The target is a DUF2750 domain-containing protein from a Myxococcales bacterium.

Target sequence: MHPDKFRNILAFDAPGRYDYFVRKVCDFEAIWGLYKEGWATGMTEHQASAIPVWPEREFAACCATGEWDGFTPKAIALHDFLDSWLPGATAEGRAFAIFPTPSEKAVTVESDRLLSDLRSEMASYT

Starting nanobody sequence: QVQLQESGGGLVQAGGSLRLSCAVSGSTLSDFRMGWYRQAPGKQREFVASINTEGSTKYRDSVKGRFTISRDNAKNTVYLQMNSLKPEDTAVYYCNALRASRGSFVAGRDYWGQGTQVTVSS

Computed backbone of the complex, before any changes:
Amino acid sequence: MHPDKFRNILAFDAPGRYDYFVRKVCDFEAIWGLYKEGWATGMTEHQASAIPVWPEREFAACCATGEWDGFTPKAIALHDFLDSWLPGATAEGRAFAIFPTPSEKAVTVESDRLLSDLRSEMASYT
Amino acid sequence: QVQLQESGGGLVQAGGSLRLSCAVSGSTLSDFRMGWYRQAPGKQREFVASINTEGSTKYRDSVKGRFTISRDNAKNTVYLQMNSLKPEDTAVYYCNALRASRGSFVAGRDYWGQGTQVTVSS
Repeated sequence: MHPDKFRNILAFDAPGRYDYFVRKVCDFEAIWGLYKEGWATGMTEHQASAIPVWPEREFAACCATGEWDGFTPKAIALHDFLDSWLPGATAEGRAFAIFPTPSEKAVTVESDRLLSDLRSEMASYT
Repeated sequence: QVQLQESGGGLVQAGGSLRLSCAVSGSTLSDFRMGWYRQAPGKQREFVASINTEGSTKYRDSVKGRFTISRDNAKNTVYLQMNSLKPEDTAVYYCNALRASRGSFVAGRDYWGQGTQVTVSS
């Protein structure tokens, strides 16, 4: 990834990073998480459990600090995300934290809203 | 290293009660949002109850009023009191811990126990 791309995209605010995520995971057909003997999780400011996810490996990797020290980026195929992760997160009462950065909070979203936005993106280019 | 050990599962008749315990070692319980999850054969693991670092609780609708989560920070133990048990409550029950971050960016990691079997006979 070009250093200018990396810097410019990280400068987006949380809604901008959300929009970037939706476009890029539909394009790349992959979602990135952080993994170390289990998937990284986080807590929303309302103390709800959330799963952090990123559109690209390098954005996940730069967050592998602090509580996530030693985690490594791991890809999730888009079809597995839609078919297993979204329903599983609903069953476990977890939200998704979309594209957090080391210094800024992410948009948090429930599975049904995220599924709707992903499907809308996929359909808009028919 | 944080470890969670569940106990208190078993076989019980419908309408009966069980108390599950989760002993936390390797860290201080007061730093964690704690939860109970369950998984029946062939189904996805599902949320049952949680208690945050401030003592506020949440429950799955189907167990609300029957189950009570509590924490004893002095004993480093979390409990799930399960009353009025139904066959539908049959599952492996897992203790879960999520460490709360102190900053505005709330990163954490999940810790899981090995699970304890609860079987409710009709």

All structures and effects on binding described here are computed predictions, not laboratory measurements.

## Variant 1: Asn96

The first substitution is Asn96 to Ile, at the start of the binder's CDR3. The predicted verdict is a large loss. Asn96 only grazes target Arg94, yet with Ile the binder has no reliable placement on the target. So faint a contact does not explain the loss. The starting design remains the current lead.

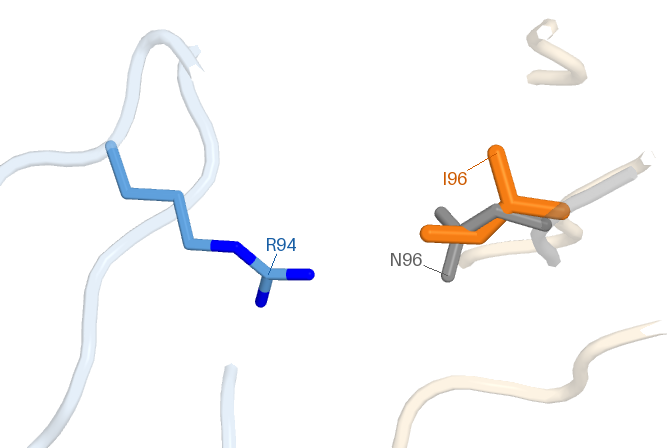
Asn96 to Ile, with the old side chain in gray, the new one in orange and target Arg94 in blue. Each close-up shows one of several predicted models, with close polar atoms joined by dashes; the text counts only contacts that most of the models share.

## Variant 2: Glu54 and Val106

With Glu54 to Gln in CDR2 and Val106 to Asp in CDR3, the binder is predicted to bind about as tightly. Position 54 gives up only a marginal contact with target Gln47. Position 106 bonds to target Met43 backbone to backbone, which Asp can also do. Binder Arg33 loses its hydrogen bond to target Gln47, and neither substitution is kept.

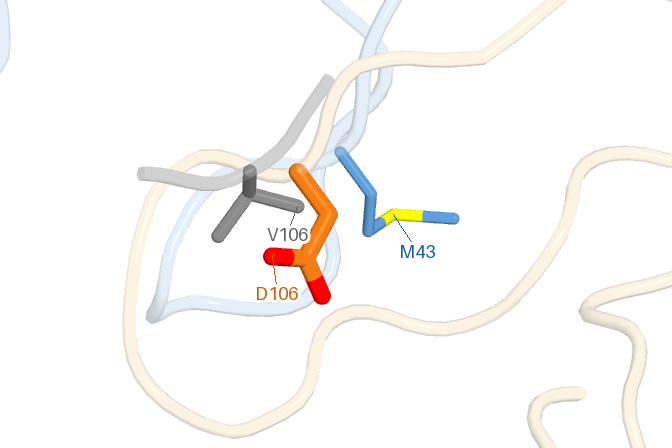
Val106 to Asp, beside target Met43.

## Variant 3: Arg33 and Gly108

If the binder takes on Arg33 to Lys in CDR1 and Gly108 to Glu in CDR3, its engagement is expected to be severely impaired. In the current lead, Arg33 contacts target Met43 and Gln47, while the Gly108 backbone hydrogen-bonds to target Thr41 and Trp68. The variant yields no credible complex. Glu may fit poorly so near the target's strand, but either substitution could be responsible.

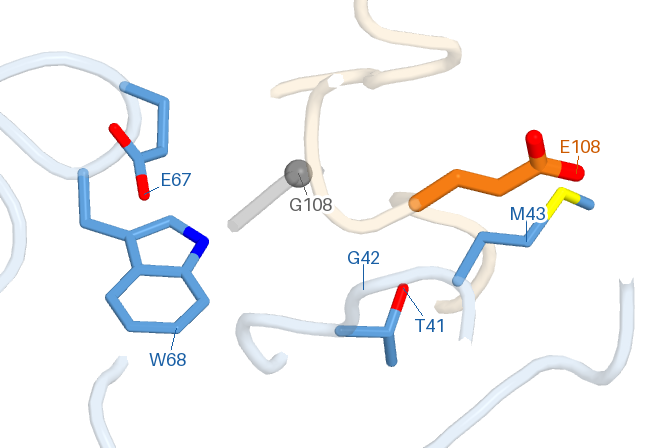
Gly108 to Glu, with target Thr41, Gly42, Met43 and Trp68.

## Variant 4: Leu98 and Ser104

If Leu98 to Met and Ser104 to Thr are made in CDR3, the binder is predicted to bind better. Met98 still rests against target Met43 and Ser49 but trades Thr41 for Gly42, while Thr104 touches target Lys105 as Ser did. Flexible Met may follow the strand more closely, though its effect is not isolated. Although binder Arg33 and Arg109 lose contacts, this becomes the current lead.

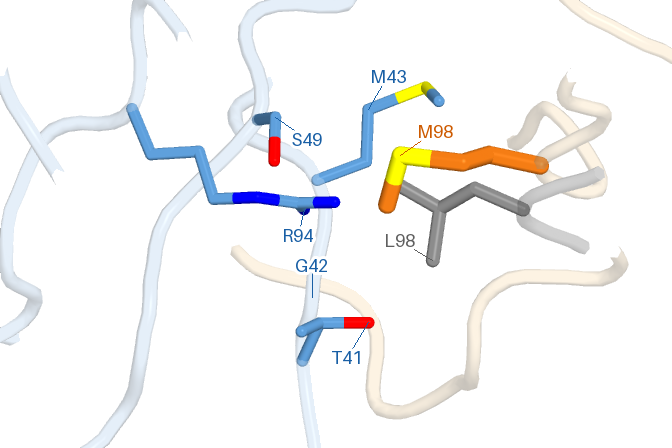
Leu98 to Met, with target Thr41, Gly42, Met43 and Ser49.

## Variant 5: Met98 and Ala100

Next come Met98 to Glu and Ala100 to Val, both in CDR3. The computed verdict is a large loss. Met98 lies against target Gly42, Met43 and Ser49, whereas Ala100 just brushes Met43 and Gln47. The variant cannot be placed with confidence. The cost of burying a charge at 98 is a plausible cause, but Val may contribute.

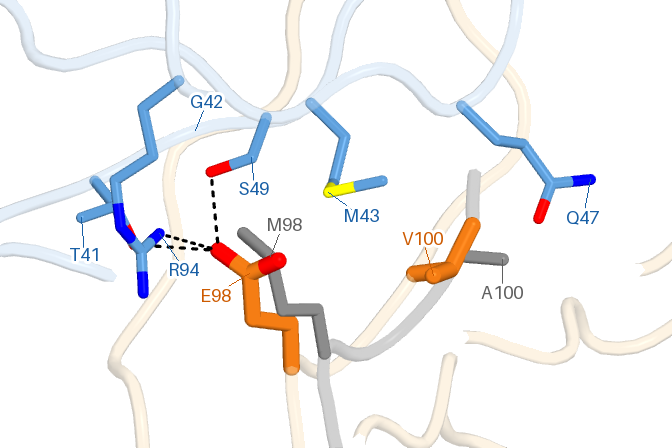
Met98 to Glu and Ala100 to Val, near target Gly42, Met43, Gln47 and Ser49.

## Variant 6: Ala107 and Asp110

With Ala107 to Gln and Asp110 to Glu in CDR3, the modelled binding is tighter. Like Ala, Gln107 packs against target Trp68, but it also reaches Glu67 and hydrogen-bonds to the backbone of target Cys63, Thr65 and Glu67. Glu110 keeps the salt bridge to target Arg94 while losing the bonds to Thr41, and binder Arg33 regains its bond to target Gln47. The contacts suggest Gln107 as the source of the gain without proving it. Both substitutions join the current lead.

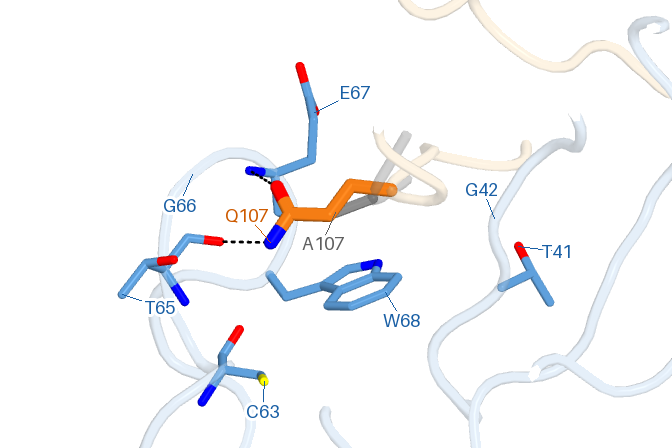
Ala107 to Gln, with target Cys63, Thr65, Glu67 and Trp68.

## Variant 7: Gly108

If the binder takes on Gly108 to Thr, its engagement is predicted to be enhanced. The backbone bonds to target Thr41 and Trp68 persist, and the new side chain packs against Thr41 and Gly42, probably filling space that Gly leaves empty. Binder Met98, Thr104 and Arg109 also gain contacts with target Thr41, Glu45 and Phe71, respectively. Thr108 is carried forward.

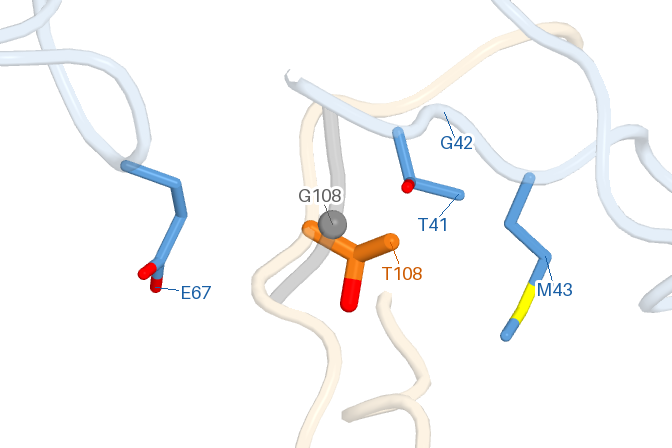
Gly108 to Thr, beside target Thr41, Gly42 and Met43.

## Variant 8: Arg33 and Ala100

If Arg33 to His and Ala100 to Leu are made, the binder is expected to bind much worse. Both positions still touch target Met43, but the shorter His no longer reaches Gln47, and binder Thr53 loses its hydrogen bonds to that residue too. New bonds from binder Asn52 and Thr108 apparently do not compensate. A looser hold on target Gln47 may matter, as may the bulk of Leu.

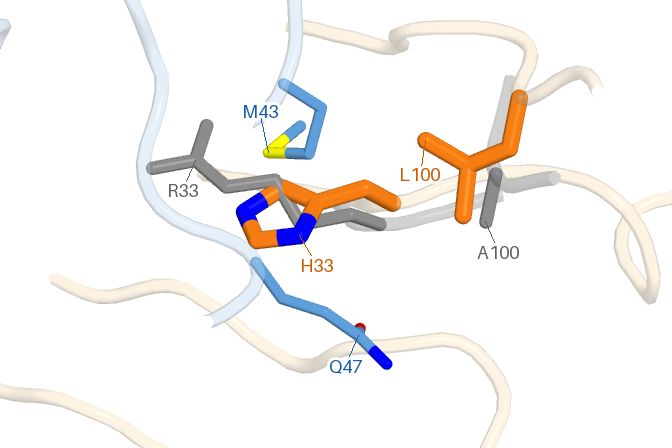
Arg33 to His and Ala100 to Leu, with target Met43 and Gln47.

## Variant 9: Thr108

Here Thr108 to Val is assessed alone. The predicted verdict is roughly neutral. Val keeps the backbone bond to target Thr41 and the packing against Thr41 and Gly42, adding Met43 but dropping the bond to Trp68. Since Val resembles Thr in shape, a small branched side chain seems to matter more than the hydroxyl. The current lead keeps Thr.

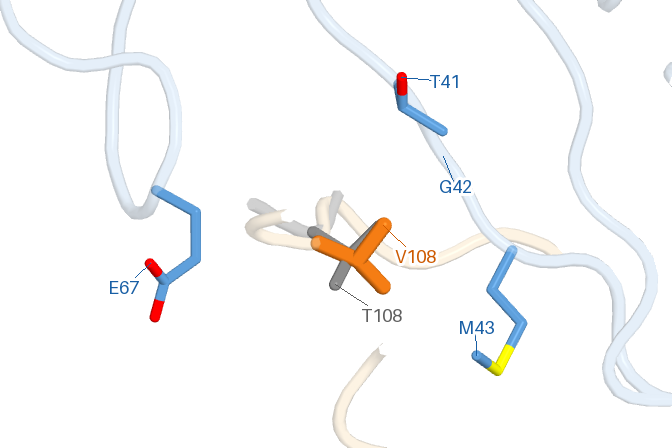
Thr108 to Val, beside target Thr41, Gly42 and Met43.

## Variant 10: Glu110

With Glu110 to Tyr, the binder is predicted to bind far less tightly. In the current lead, Glu110 hydrogen-bonds to target Thr41 and forms a salt bridge with Arg94. With Tyr, no dependable binding arrangement emerges. A bulky, neutral ring cannot replace the charge pair, which suggests that this position needs an acid.

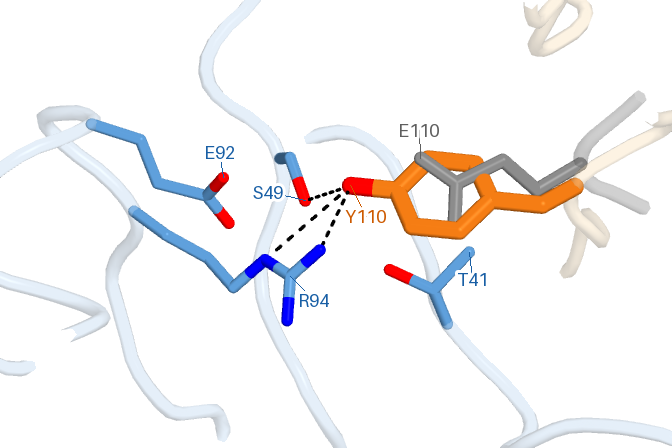
Glu110 to Tyr, with target Thr41, Ser49, Glu92 and Arg94.

## Variant 11: Thr104 and Thr108

If the binder takes on Thr104 to His and Thr108 to Gly, its predicted engagement is greatly impaired. His104 lacks the backbone bond to target Glu45 and only skims Met43 and Lys105. Gly108 retains its backbone bonds but gives up the packing against target Thr41 and Gly42. Undoing the earlier gain at 108 probably accounts for some of the loss.

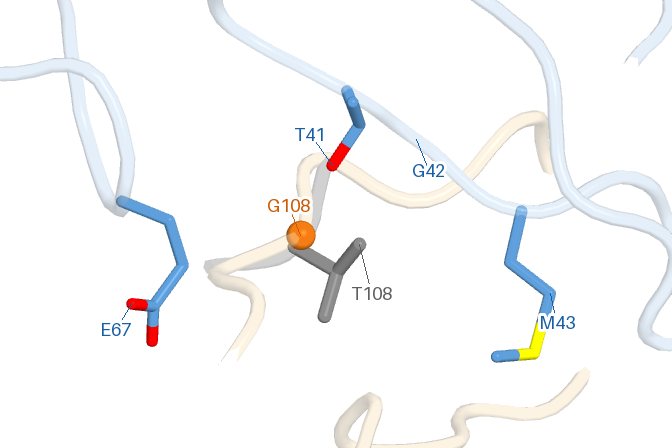
Thr108 to Gly, beside target Thr41, Gly42 and Met43.

## Variant 12: Thr53 and Arg109

If Thr53 to Arg in CDR2 and Arg109 to Ala in CDR3 are made, binding is computed to be much worse. Of the Thr53 contacts with target Gln47, Arg retains only the backbone bond. Ala109 removes a like-charge approach to target Lys36, but also the hydrogen bonds to the Glu67 and Asp69 backbone and the packing against Phe71. Losses at either position could outweigh that relief.

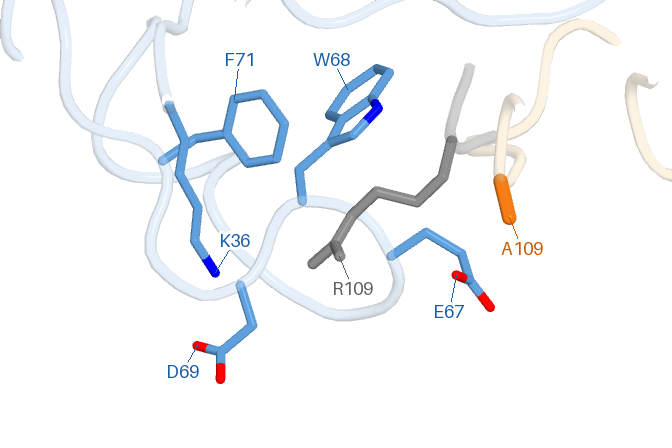
Arg109 to Ala, with target Lys36, Glu67, Asp69 and Phe71.

## Variant 13: Phe105 and Thr108

This variant pairs Phe105 to Trp with Thr108 to Asn in CDR3. The modelled verdict is a large loss. Phe105 nestles among target Gly42, Trp68, Ala97 and Pro100. Trp instead lies along target Pro102 through Lys105, perhaps because it is too large for the original site. Asn108 also loses the backbone bond to target Thr41, so the cause may be shared.

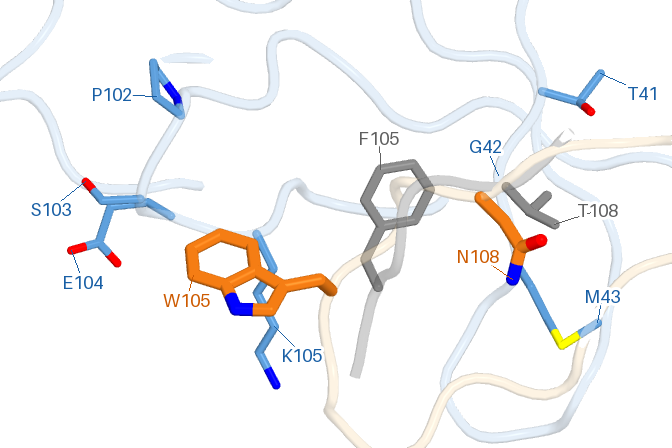
Phe105 to Trp and Thr108 to Asn, with target Thr41 through Met43 and Pro102 through Lys105.

## Variant 14: Thr108 and Glu110

With Thr108 to Ile and Glu110 to Gln, the binder is expected to bind far less tightly. Both original residues contact target Thr41, and Glu110 pairs with Arg94, but the variant finds no convincing position on the target. Gln has the size of Glu without its charge, so the result fits a need for an acid. Crowding by Ile is also possible.

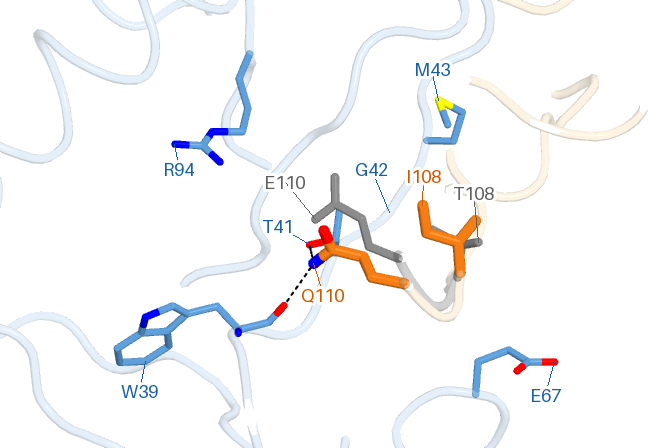
Thr108 to Ile and Glu110 to Gln, near target Thr41, Gly42 and Arg94.

## Variant 15: Thr53 and Glu110

If the binder takes on Thr53 to Val and Glu110 to Ile, its engagement is predicted to fall sharply. Val53 touches target Gln47 and Ile110 touches target Thr41, but their predecessors' hydrogen bonds are gone, as is the salt bridge to Arg94. Binder Arg45, in the framework, also loses its salt bridge to target Glu92. Nonpolar contact seems a poor replacement for these polar interactions.

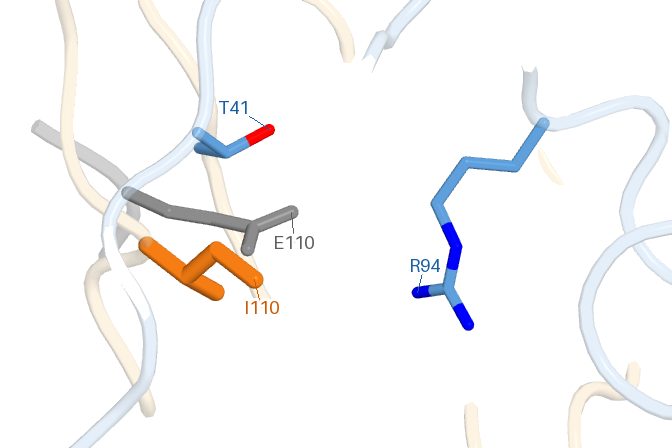
Glu110 to Ile, with target Thr41 and Arg94.

## Variant 16: Arg33 and Val106

If Arg33 to Asn and Val106 to Gly are made, the binder is predicted to bind worse. Asn33 stays against target Met43 but loses Gln47, as does binder Thr53. Gly106 keeps the backbone bond to target Met43 but has no side chain to pack there. As with His33, the shorter residue may loosen the hold on target Gln47, though the flexibility of Gly could also count.

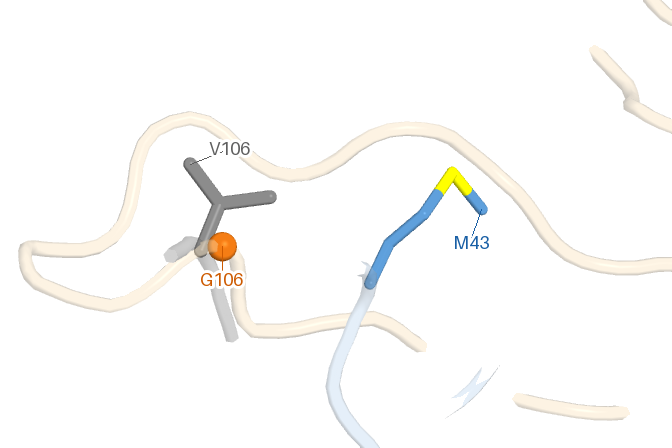
Val106 to Gly, beside target Met43.

## Variant 17: Ser101 and Glu110

The substitutions here are Ser101 to Lys and Glu110 to Asp, both in CDR3. The predicted verdict is a gain. Ser101 has no stable target contact, whereas Lys lies against target Glu67 and forms a salt bridge with it. Asp110 preserves the bonds to target Thr41 and Arg94, and binder Gln44 gains a hydrogen bond to target Ser84. The new charge pair is a likely contributor, though not tested alone. Both substitutions are kept.

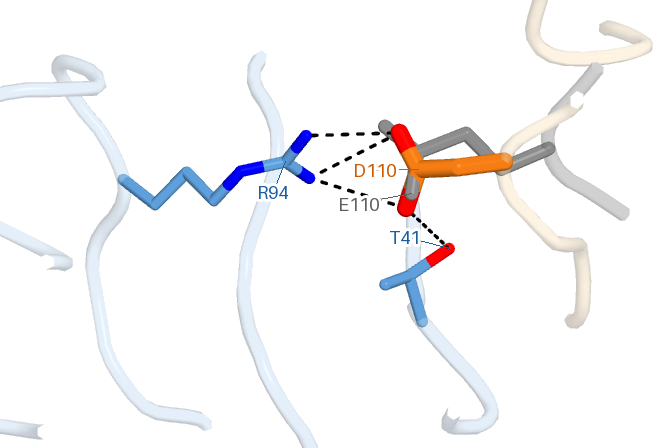
Glu110 to Asp, with target Thr41 and Arg94.

## The resulting design

Variant 17 is the best design overall, with a confidently modelled interface and far better predicted binding than the start. It carries Leu98 to Met, Ser101 to Lys, Ser104 to Thr, Ala107 to Gln and Gly108 to Thr, while position 110 is back to Asp.

Final sequence: QVQLQESGGGLVQAGGSLRLSCAVSGSTLSDFRMGWYRQAPGKQREFVASINTEGSTKYRDSVKGRFTISRDNAKNTVYLQMNSLKPEDTAVYYCNAMRAKRGTFVQTRDYWGQGTQVTVSS

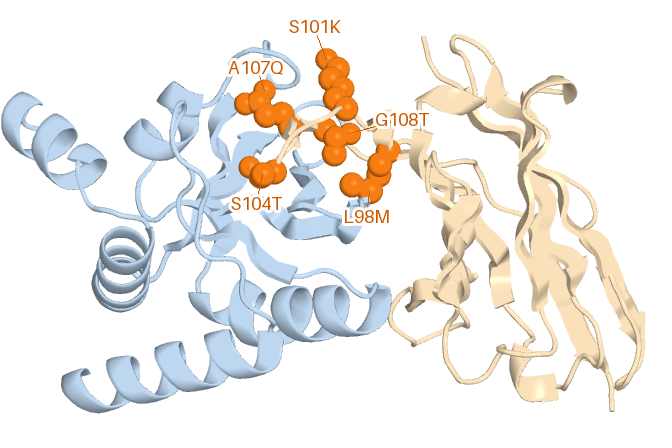
The final complex, with the target in pale blue, the binder in pale orange and side chains that differ from the start as orange spheres.

## What this target wants from a binder

The predictions favor a CDR3 whose backbone pairs, at positions 106 and 108, with target Met43 and Thr41. The best-supported preferences are a small branched residue at 108, Thr or Val, and an acid at 110, Asp or Glu, facing target Arg94.

Paired substitutions give more tentative support to Met98 against that same strand, Phe105 beside target Trp68, and Lys101 and Gln107 reaching target Glu67. Favored designs also retain Arg109 against target Phe71, Arg33 and Thr53 around target Gln47, and framework residues Tyr37 and Arg45 through Phe47 against target Ala91 and Glu92.

The predictions argue directly against Ile96 and Tyr110. Other neutral residues at 110, Glu98, Trp105, larger side chains at 100 or 108, and replacements for Arg33, Thr53 or Arg109 are also best avoided, although each fares poorly in a pair and none is tested alone.